Side-chain swaps in a minibinder against a virion structural protein

The target is a virion structural protein, or possibly one domain of it: MSSLKTTIRAGIGYESKKSLDQRDVVDTVTASPDILLGSGTGTGKADIAFCDTRTLAASSSENLDLAGGITDAFGATVNFVKVKAIEIENPAASLSNLTIGASGANAFVGPFADASDGIVLKPGEKVILVSPAGWPVTPATADILKVANSAGGSVDYKIKIVGASA

The starting minibinder is: DDDDDDDDDDDELRRAAQELAAELLEELKEKGISWEFDVDVEPADSDDPDDYQPIIAIFFEPDDTAEARKAALKVLNRLLEKFREKRQ

Predicted starting complex, target first:
């Protein structure tokens, strides 16, 4: 079995200020290291990944079954028990908007609050959602990530999912 | 020396987005919602110099709640809307 090393490249700049008896301490981070998920299933670790460019015709949608309905680059069926990072991009060349989530039935809710929540990505938009502890996937009842295309034209969207098999 | 516009424009947009995110998160704290996620914005990872669509990243704390996820979704949608307005 191959090991998985996950790097999430999101520029993090922050300033943290704490008052002490005789001074304030300011921690300012201007250069952000990549976020790394080690190999494994525990918090801050991942052992399975899915990466694909997927085509949706205008006004069509698909249900990605995160518990056995998708195939990784090795040809193996992917069964997420937890999802720890999701990256979704609607490329700039796209003619349409994408809706991510809002599947209703059997929804993998993940980073959303409920099954009716979703994100609309217009052409050129990209989001990254990360939870090192992971969002649970429940086969058959909470395993569907829906991606829906609007009426503008065909879309080749890009998706990366990293997570744990246990 | 102040004519290096590419870097300055990205920094201004990033700061404006983080200020908006901070304002929205403070508003949520006034309503009793705990602070359970961080938001970051970075320049688009593109070879096209005219691609000014920043990448929005949300990092959840390990014990995130549905309420925190709803709040994060609001922040995400407001940031996306803001960047769409800036491109017009």
């Amino acid at each position: 079995m191959s090991s998985l090393k996950t790097t999430i490249r999101a520029g993090i700049g922050y300033e943290s200020k704490k008052s002490l008896d005789q001074r304030d301490v300011v921690d300012t981070v201007t250069a952000s290291p990549d976020i790394l998920l080690g190999s494994g299933t525990g918090t801050g670790k991942a052992d399975i990944a899915f990466c694909d460019t997927r085509t949706l015709a205008a006004s069509s949608s698909e249900n990605l079954d995160l518990a056995g309905g998708i195939t990784d680059a090795f040809g193996a069926t992917v069964n997420f028990v937890k999802v720890k990072a999701i990256e979704i991009e609607n490329p700039a060349a796209s003619l349409s908007n994408l809706t991510i989530g809002a599947s209703g039935a059997n929804a993998f809710v993940g980073p959303f609050a409920d099954a009716s929540d979703g994100i609309v990505l217009k052409p050129g938009e990209k989001v990254i959602l990360v939870s090192p502890a992971g969002w649970p996937v429940t086969p058959a009842t909470a395993d569907i990530l829906k991606v829906a295309n609007s009426a503008g034209g065909s879309v080749d969207y890009k998706i990366k999912i990293v997570g744990a098999s246990a | 020396d102040d004519d290096d516009d590419d870097d300055d424009d990205d920094d201004e947009l990033r700061r404006a987005a983080q200020e908006l995110a901070a304002e929205l998160l403070e508003e949520l704290k006034e309503k009793g919602i705990s602070w359970e996620f961080d938001v970051d914005v970075e320049p688009a990872d593109s070879d096209d110099p005219d691609d000014y669509q920043p990448i929005i990243a949300i990092f959840f704390e390990p014990d995130d709640t549905a309420e925190a996820r709803k709040a994060a979704l609001k922040v995400l949608n407001r940031l996306l809307e803001k960047f769409r307005e800036k491109r017009q």

All structures and outcomes here are computed, not measured, and come from comparing predicted interfaces.

We begin with Q53L+F59V+R69K+R87A. On the binder's second strand, Gln53 touches target Gly124, and Phe59 touches Ala10, Ile35 and Val130. On its second helix, Arg69 hydrogen-bonds to the target's Gly110 backbone and Arg87 pairs with Glu125. Compared with the starting design, our reference, this mutant shows a large predicted loss of affinity. No reliable pose emerges, so the contacts cannot identify a culprit.

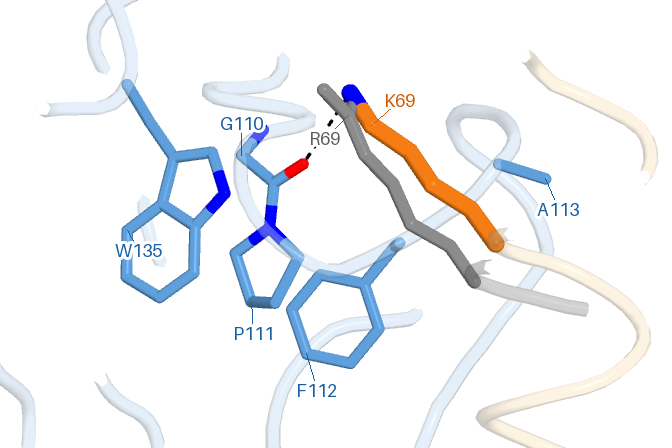
R69K beside target Gly110 to Ala113 and Trp135, with the old side chain gray, the new orange and the target blue. Here and below, any dashes link polar atoms that lie close in one sampled model; the text follows the consensus of the predictions, so the two can differ.

Next is I56Q+D64E+R69I+L76N. Binder Ile56 makes backbone hydrogen bonds with target Lys126 and Ile128, Asp64 bonds to Trp135, Arg69 lies along Pro111 to Ala113, and Leu76 meets Ile119 and Val127. Predicted binding strength is far below the reference. The pose is uncertain; polar groups may suit this hydrophobic strand surface poorly.

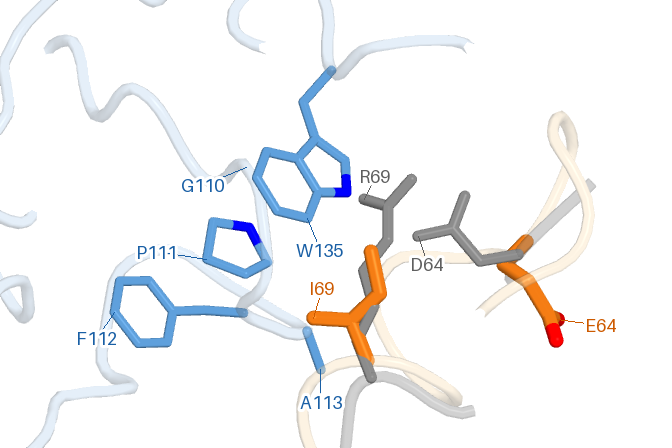
R69I+D64E laid onto the reference pose, near target Gly110 to Ala113 and Trp135.

In P54S+I55V+L73I, binder Pro54 grazes target Lys126, Ile55 rests on Lys126 and Ile128, and helical Leu73 on Phe112 and Asp117. After these swaps, the binder is predicted to bind much more loosely. It has no dependable placement. Isoleucine branches nearer the backbone than leucine, which might disturb the helix.

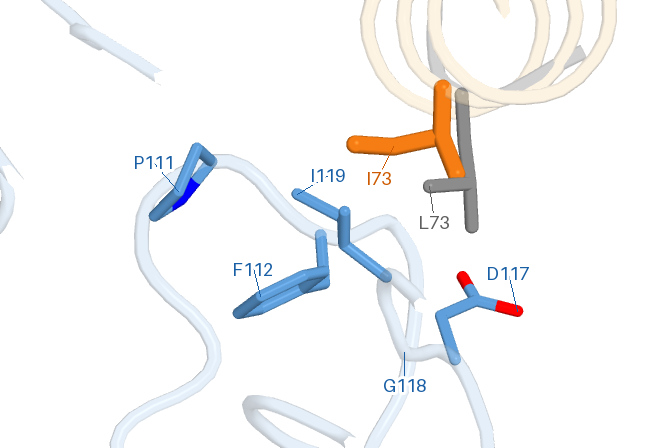
L73I near target Phe112, Asp117 and Ile119.

Consider E42K+I55V+L80M+R87E. Binder Glu42 hydrogen-bonds to the target backbone at Ala10 and Gly11, Ile55 touches Ile128, and Leu80 and Arg87 both meet Glu125. The mutant is predicted to lose much affinity against the reference. No clear complex forms, though Glu87 would plausibly turn an attraction to Glu125 into repulsion.

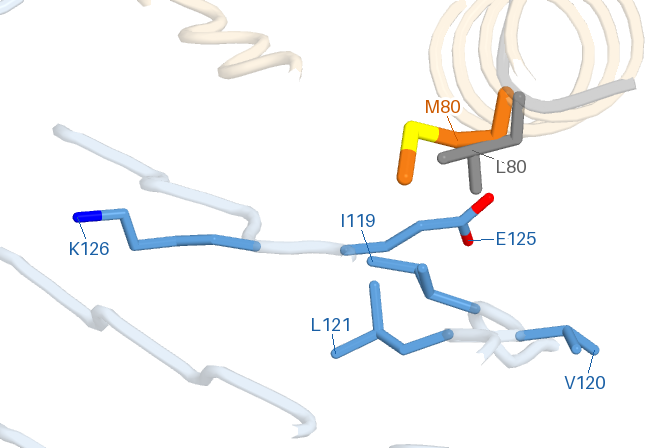
L80M near target Ile119, Leu121 and Glu125.

E42D+Q53A+L73V shortens the binder side chains touching target Ala10 and Gly11, Gly124, and Phe112, respectively. Modelled binding is far weaker than for the reference. The model cannot settle on a pose, perhaps because the shorter groups no longer reach their partners.

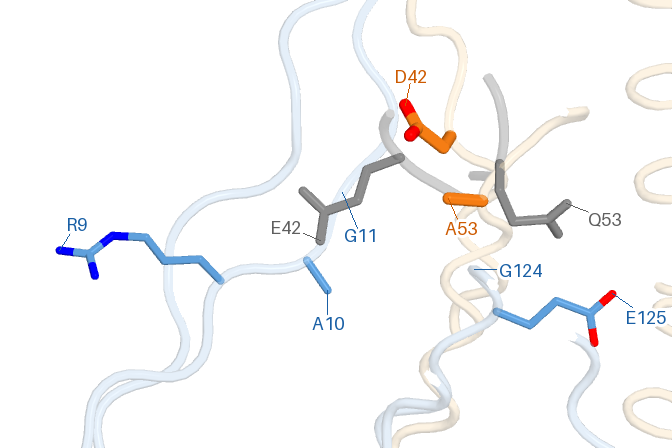
E42D+Q53A near target Ala10, Gly11 and Gly124.

Now take F59K+F60T+K70Y+R87L. Binder Phe59 covers target Ile35 and Val130, Phe60 touches Ser131 and Trp135, Lys70 pairs with Asp114 and Asp117, and Arg87 with Glu125. The binder is expected to hold much more loosely. Its position is unresolved, and losing either aromatic packing or salt bridges could be responsible.

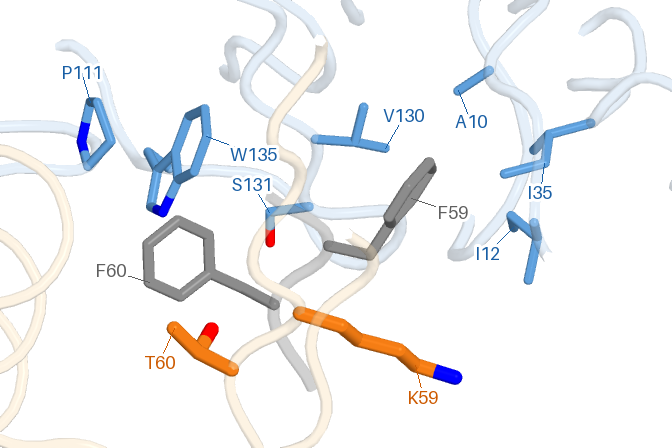
F59K+F60T laid onto the reference pose, near target Ile35, Val130 and Trp135.

In A57M+L80N, binder Ala57 only brushes target Ala10 and Ile128, while Leu80 lies against Glu125. Relative to the reference, computed affinity drops sharply. There is no trustworthy pose to explain this, although asparagine is generally a poorer helix former than leucine.

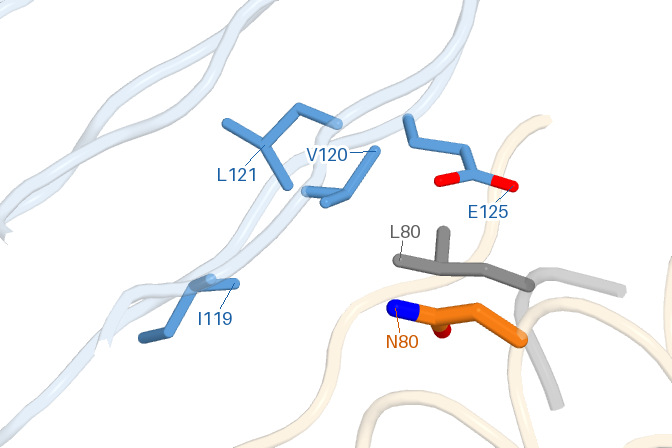
L80N near target Ile119, Leu121 and Glu125.

D6E+D11E+F60R+L80M changes two binder aspartates without steady contacts, along with Phe60 on target Trp135 and Leu80 on Glu125. Predicted binding strength falls far short of the reference. Docking is again uncertain; a charge may be a poor substitute for the ring beside tryptophan.

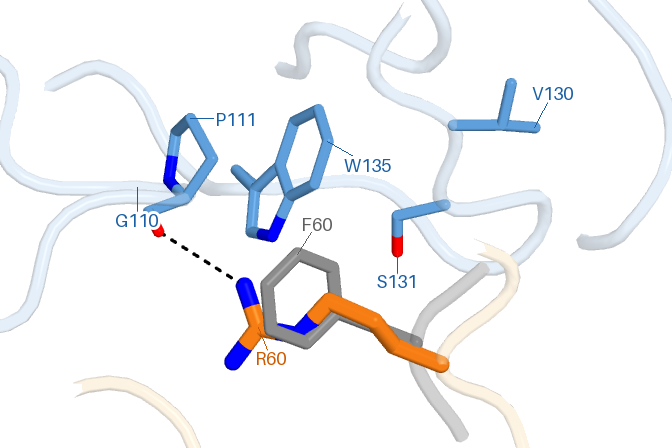
F60R near target Pro111, Val130 and Trp135.

D38Y+D45E replaces aspartates in the binder's first strand and the following loop, neither in steady contact with the target. After these swaps, the binder is predicted to bind more tightly, and both carry forward into a new reference. Tyr38 lies on target Ala10 and Gly11, and Glu45 forms a salt bridge with Lys158. Binder Pro54 gains backbone bonding to Lys126, while Glu42 loses its packing on Ala10. A broad ring and a longer acid probably reach what aspartates could not, though their contributions cannot be separated.

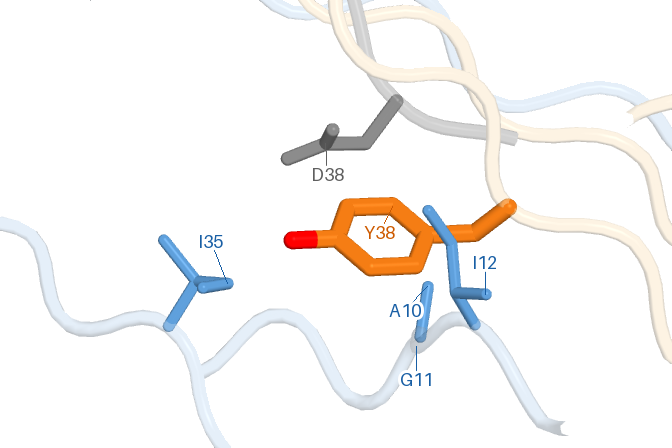
D38Y near target Ala10, Gly11 and Ile35, with the old binder laid onto the new pose.

Next comes P54L+F59V+N77Q. Binder Pro54 pairs with the target's Lys126 backbone, Phe59 touches Ile35 and Val130, and helical Asn77 has no lasting partner. Compared with the reference, the mutant shows a predicted gain in affinity and replaces it, with all three swaps retained. Leu54 adds backbone bonding to target Gly124 and touches Glu125, Gln77 reaches the Gly118 backbone, and Val59 keeps only Ile35. Leucine has the backbone NH that proline lacks, which probably extends the strand pairing. F59V appeared in our first mutant too, so a losing combination does not condemn every member.

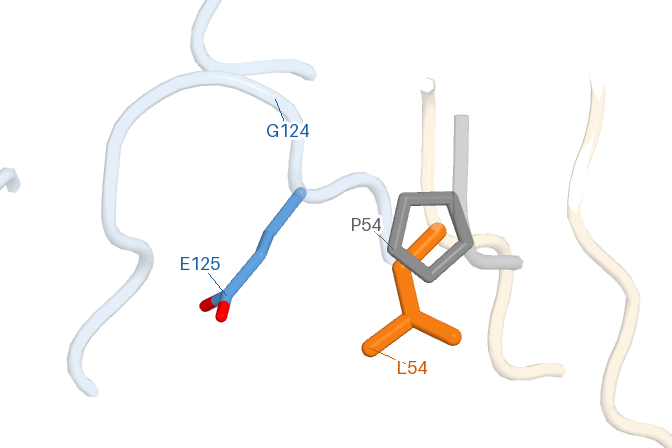
P54L beside target Gly124 and Glu125.

In Y52W+A57F+R69I+K70D, binder Tyr52 skims target Ala92 and Gly124, Ala57 touches Ala10, Arg69 bonds to the Gly110 and Phe112 backbones, and Lys70 pairs with Asp114 and Asp117. Modelled binding is far weaker than for the reference. No convincing pose remains, but an aspartate facing those acids would likely be repelled.

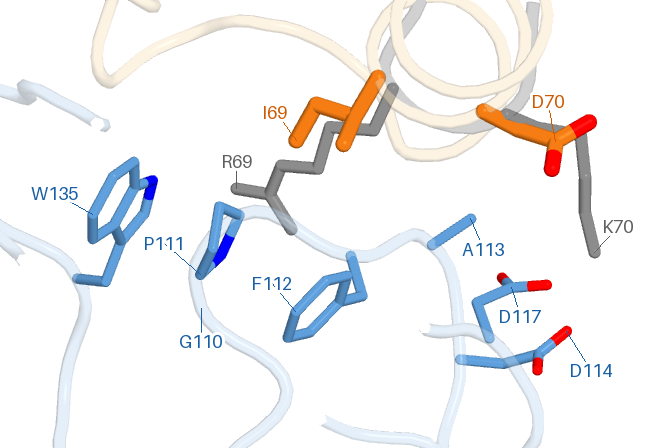
R69I+K70D laid onto the reference pose, near target Gly110, Phe112, Asp114 and Asp117.

R69S+L73N alters binder Arg69, which spans target Gly110 to Ala113, and Leu73, which covers Phe112, Asp117 and Ile119. The binder is predicted to bind much more loosely. Ser69 still bonds to Gly110 but loses Phe112, and Asn73 only grazes Phe112, Gly118 and Ile119. Both give up packing on Phe112, suggesting that this patch needs longer side chains with more hydrocarbon surface.

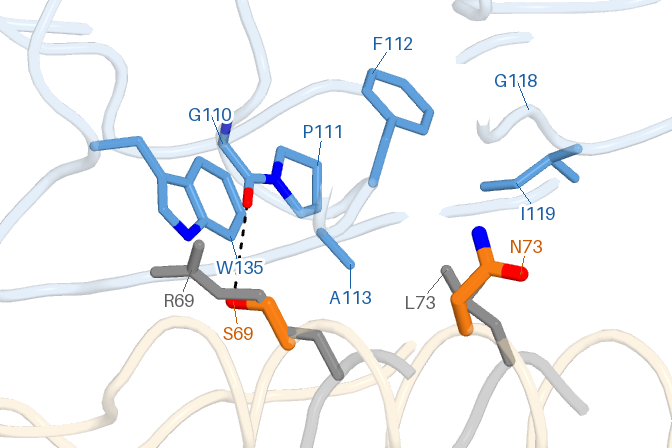
R69S+L73N near target Gly110, Phe112 and Ile119.

Consider E45V+D51N+F60K. In the current reference, binder Glu45 just brushes target Lys158, Asp51 touches Ala92, and Phe60 sits against Pro111, Leu129 and Trp135. The mutant shows a large computed loss of affinity. Its pose is undetermined, but threonine, arginine and lysine at position 60 have now all accompanied losses, consistent with a hydrophobic site.

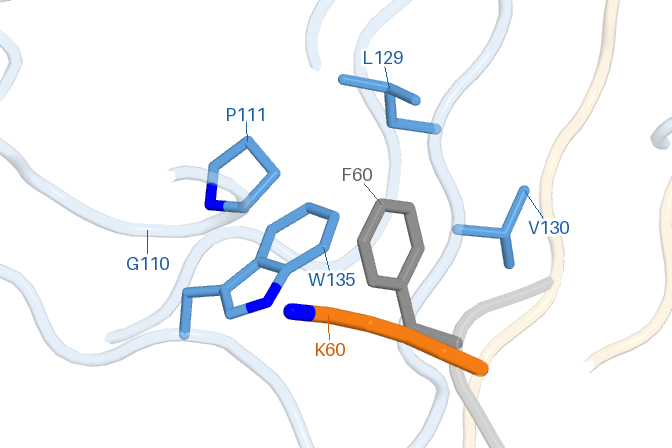
F60K near target Pro111, Leu129 and Trp135.

In F37I+Y38N+I56T+D64L, binder Phe37 has no steady contact, Tyr38 now lies along target Thr30 to Pro33, Ile56 pairs with Lys126 and Ile128, and Asp64 bonds to Trp135. Predicted binding strength is far lower than for the reference. Ile37 remains unengaged, Asn38 shifts to target Ala10 and Gly11, and Thr56 keeps its backbone bonds. Leu64 cannot make the tryptophan bond, and that loss or the missing tyrosine ring may explain the drop.

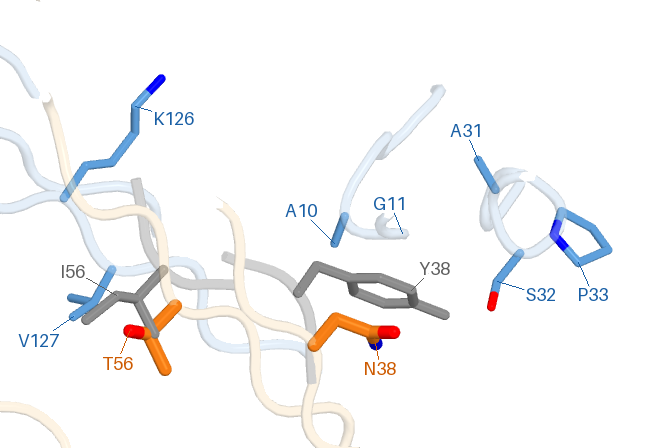
Y38N+I56T near target Ala10, Ala31 to Pro33 and Lys126.

Y38R+I55M+I58F changes binder Tyr38 on target Thr30 to Pro33, Ile55 on Lys126, and Ile58, which pairs with Ile128 and Val130 and touches Leu129. The binder is expected to bind much more loosely. Yet Arg38 bonds to the target's Ala10 and Pro33 backbones, and Met55 adds Ala10 and Ile128. Phe58 keeps its pairing but loses Leu129, and binder Glu61 leaves Pro132. These mixed changes do not clearly explain so large a fall.

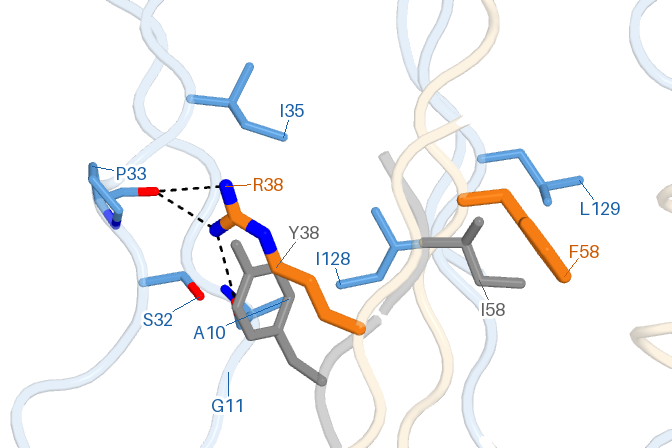
Y38R+I58F near target Ala10, Pro33, Ile128 and Leu129.

Now take V39T+Q53L+A57L+A66K. Binder Val39 has no steady partner, Gln53 touches target Glu89 and Lys126 and bonds to Gly124, Ala57 touches Ala10, and Ala66 grazes Ala113. The mutant shows a predicted gain in affinity over the reference, and all four swaps are kept. Thr39 only brushes target Ala31, while Leu53 trades its hydrogen bond for added packing on Glu125. Leu57 reaches Arg9, Ala10, Ile35 and Ile128, and Lys66 forms a salt bridge with Asp114. Fuller packing and complementary charge probably both help. Methionine and phenylalanine at 57 appeared in losing mutants, so shape may matter as well as bulk.

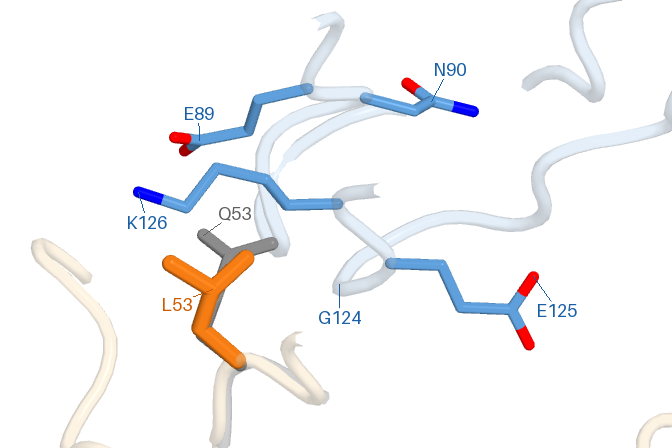
Q53L beside target Glu89 and Gly124 to Lys126.

This mutant is the best overall, with a confidently modelled interface and far stronger predicted binding than the start. It carries D38Y+V39T+D45E+Q53L+P54L+A57L+F59V+A66K+N77Q.

Its sequence is: DDDDDDDDDDDELRRAAQELAAELLEELKEKGISWEFYTDVEPAESDDPDDYLLIILIVFEPDDTKEARKAALKVLQRLLEKFREKRQ

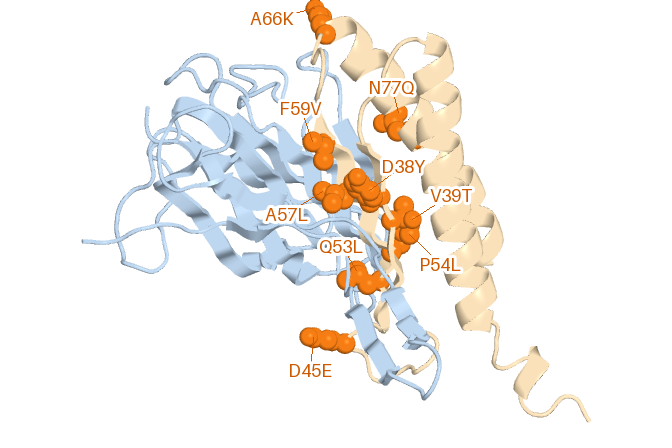
The final complex, target pale blue and binder pale orange, with changed side chains as orange spheres.

Since swaps always came in groups, preferences at single positions remain inferences. The predictions favor a binder strand that pairs through positions 54, 56, 58 and 60 with target Gly124 to Val130, without proline at 54. They favor aliphatic side chains from 53 to 58, binder Phe60 against target Pro111, Leu129 and Trp135, and binder Tyr38 over target Ser32 and Pro33. In the binder's loops, acids at 45 and 64 suit target Lys158 and Trp135.

Along the binder helix, they favor lysines at 66 and 70 facing the target's acidic Asp114 and Asp117, Arg69 and Leu73 covering Phe112, Gln77 reaching Gly118, and Leu80 and Arg84 meeting Glu125. They argue against polar or charged residues at 60, an acid at 70, replacing Arg69 or Leu73, and trusting added contacts alone.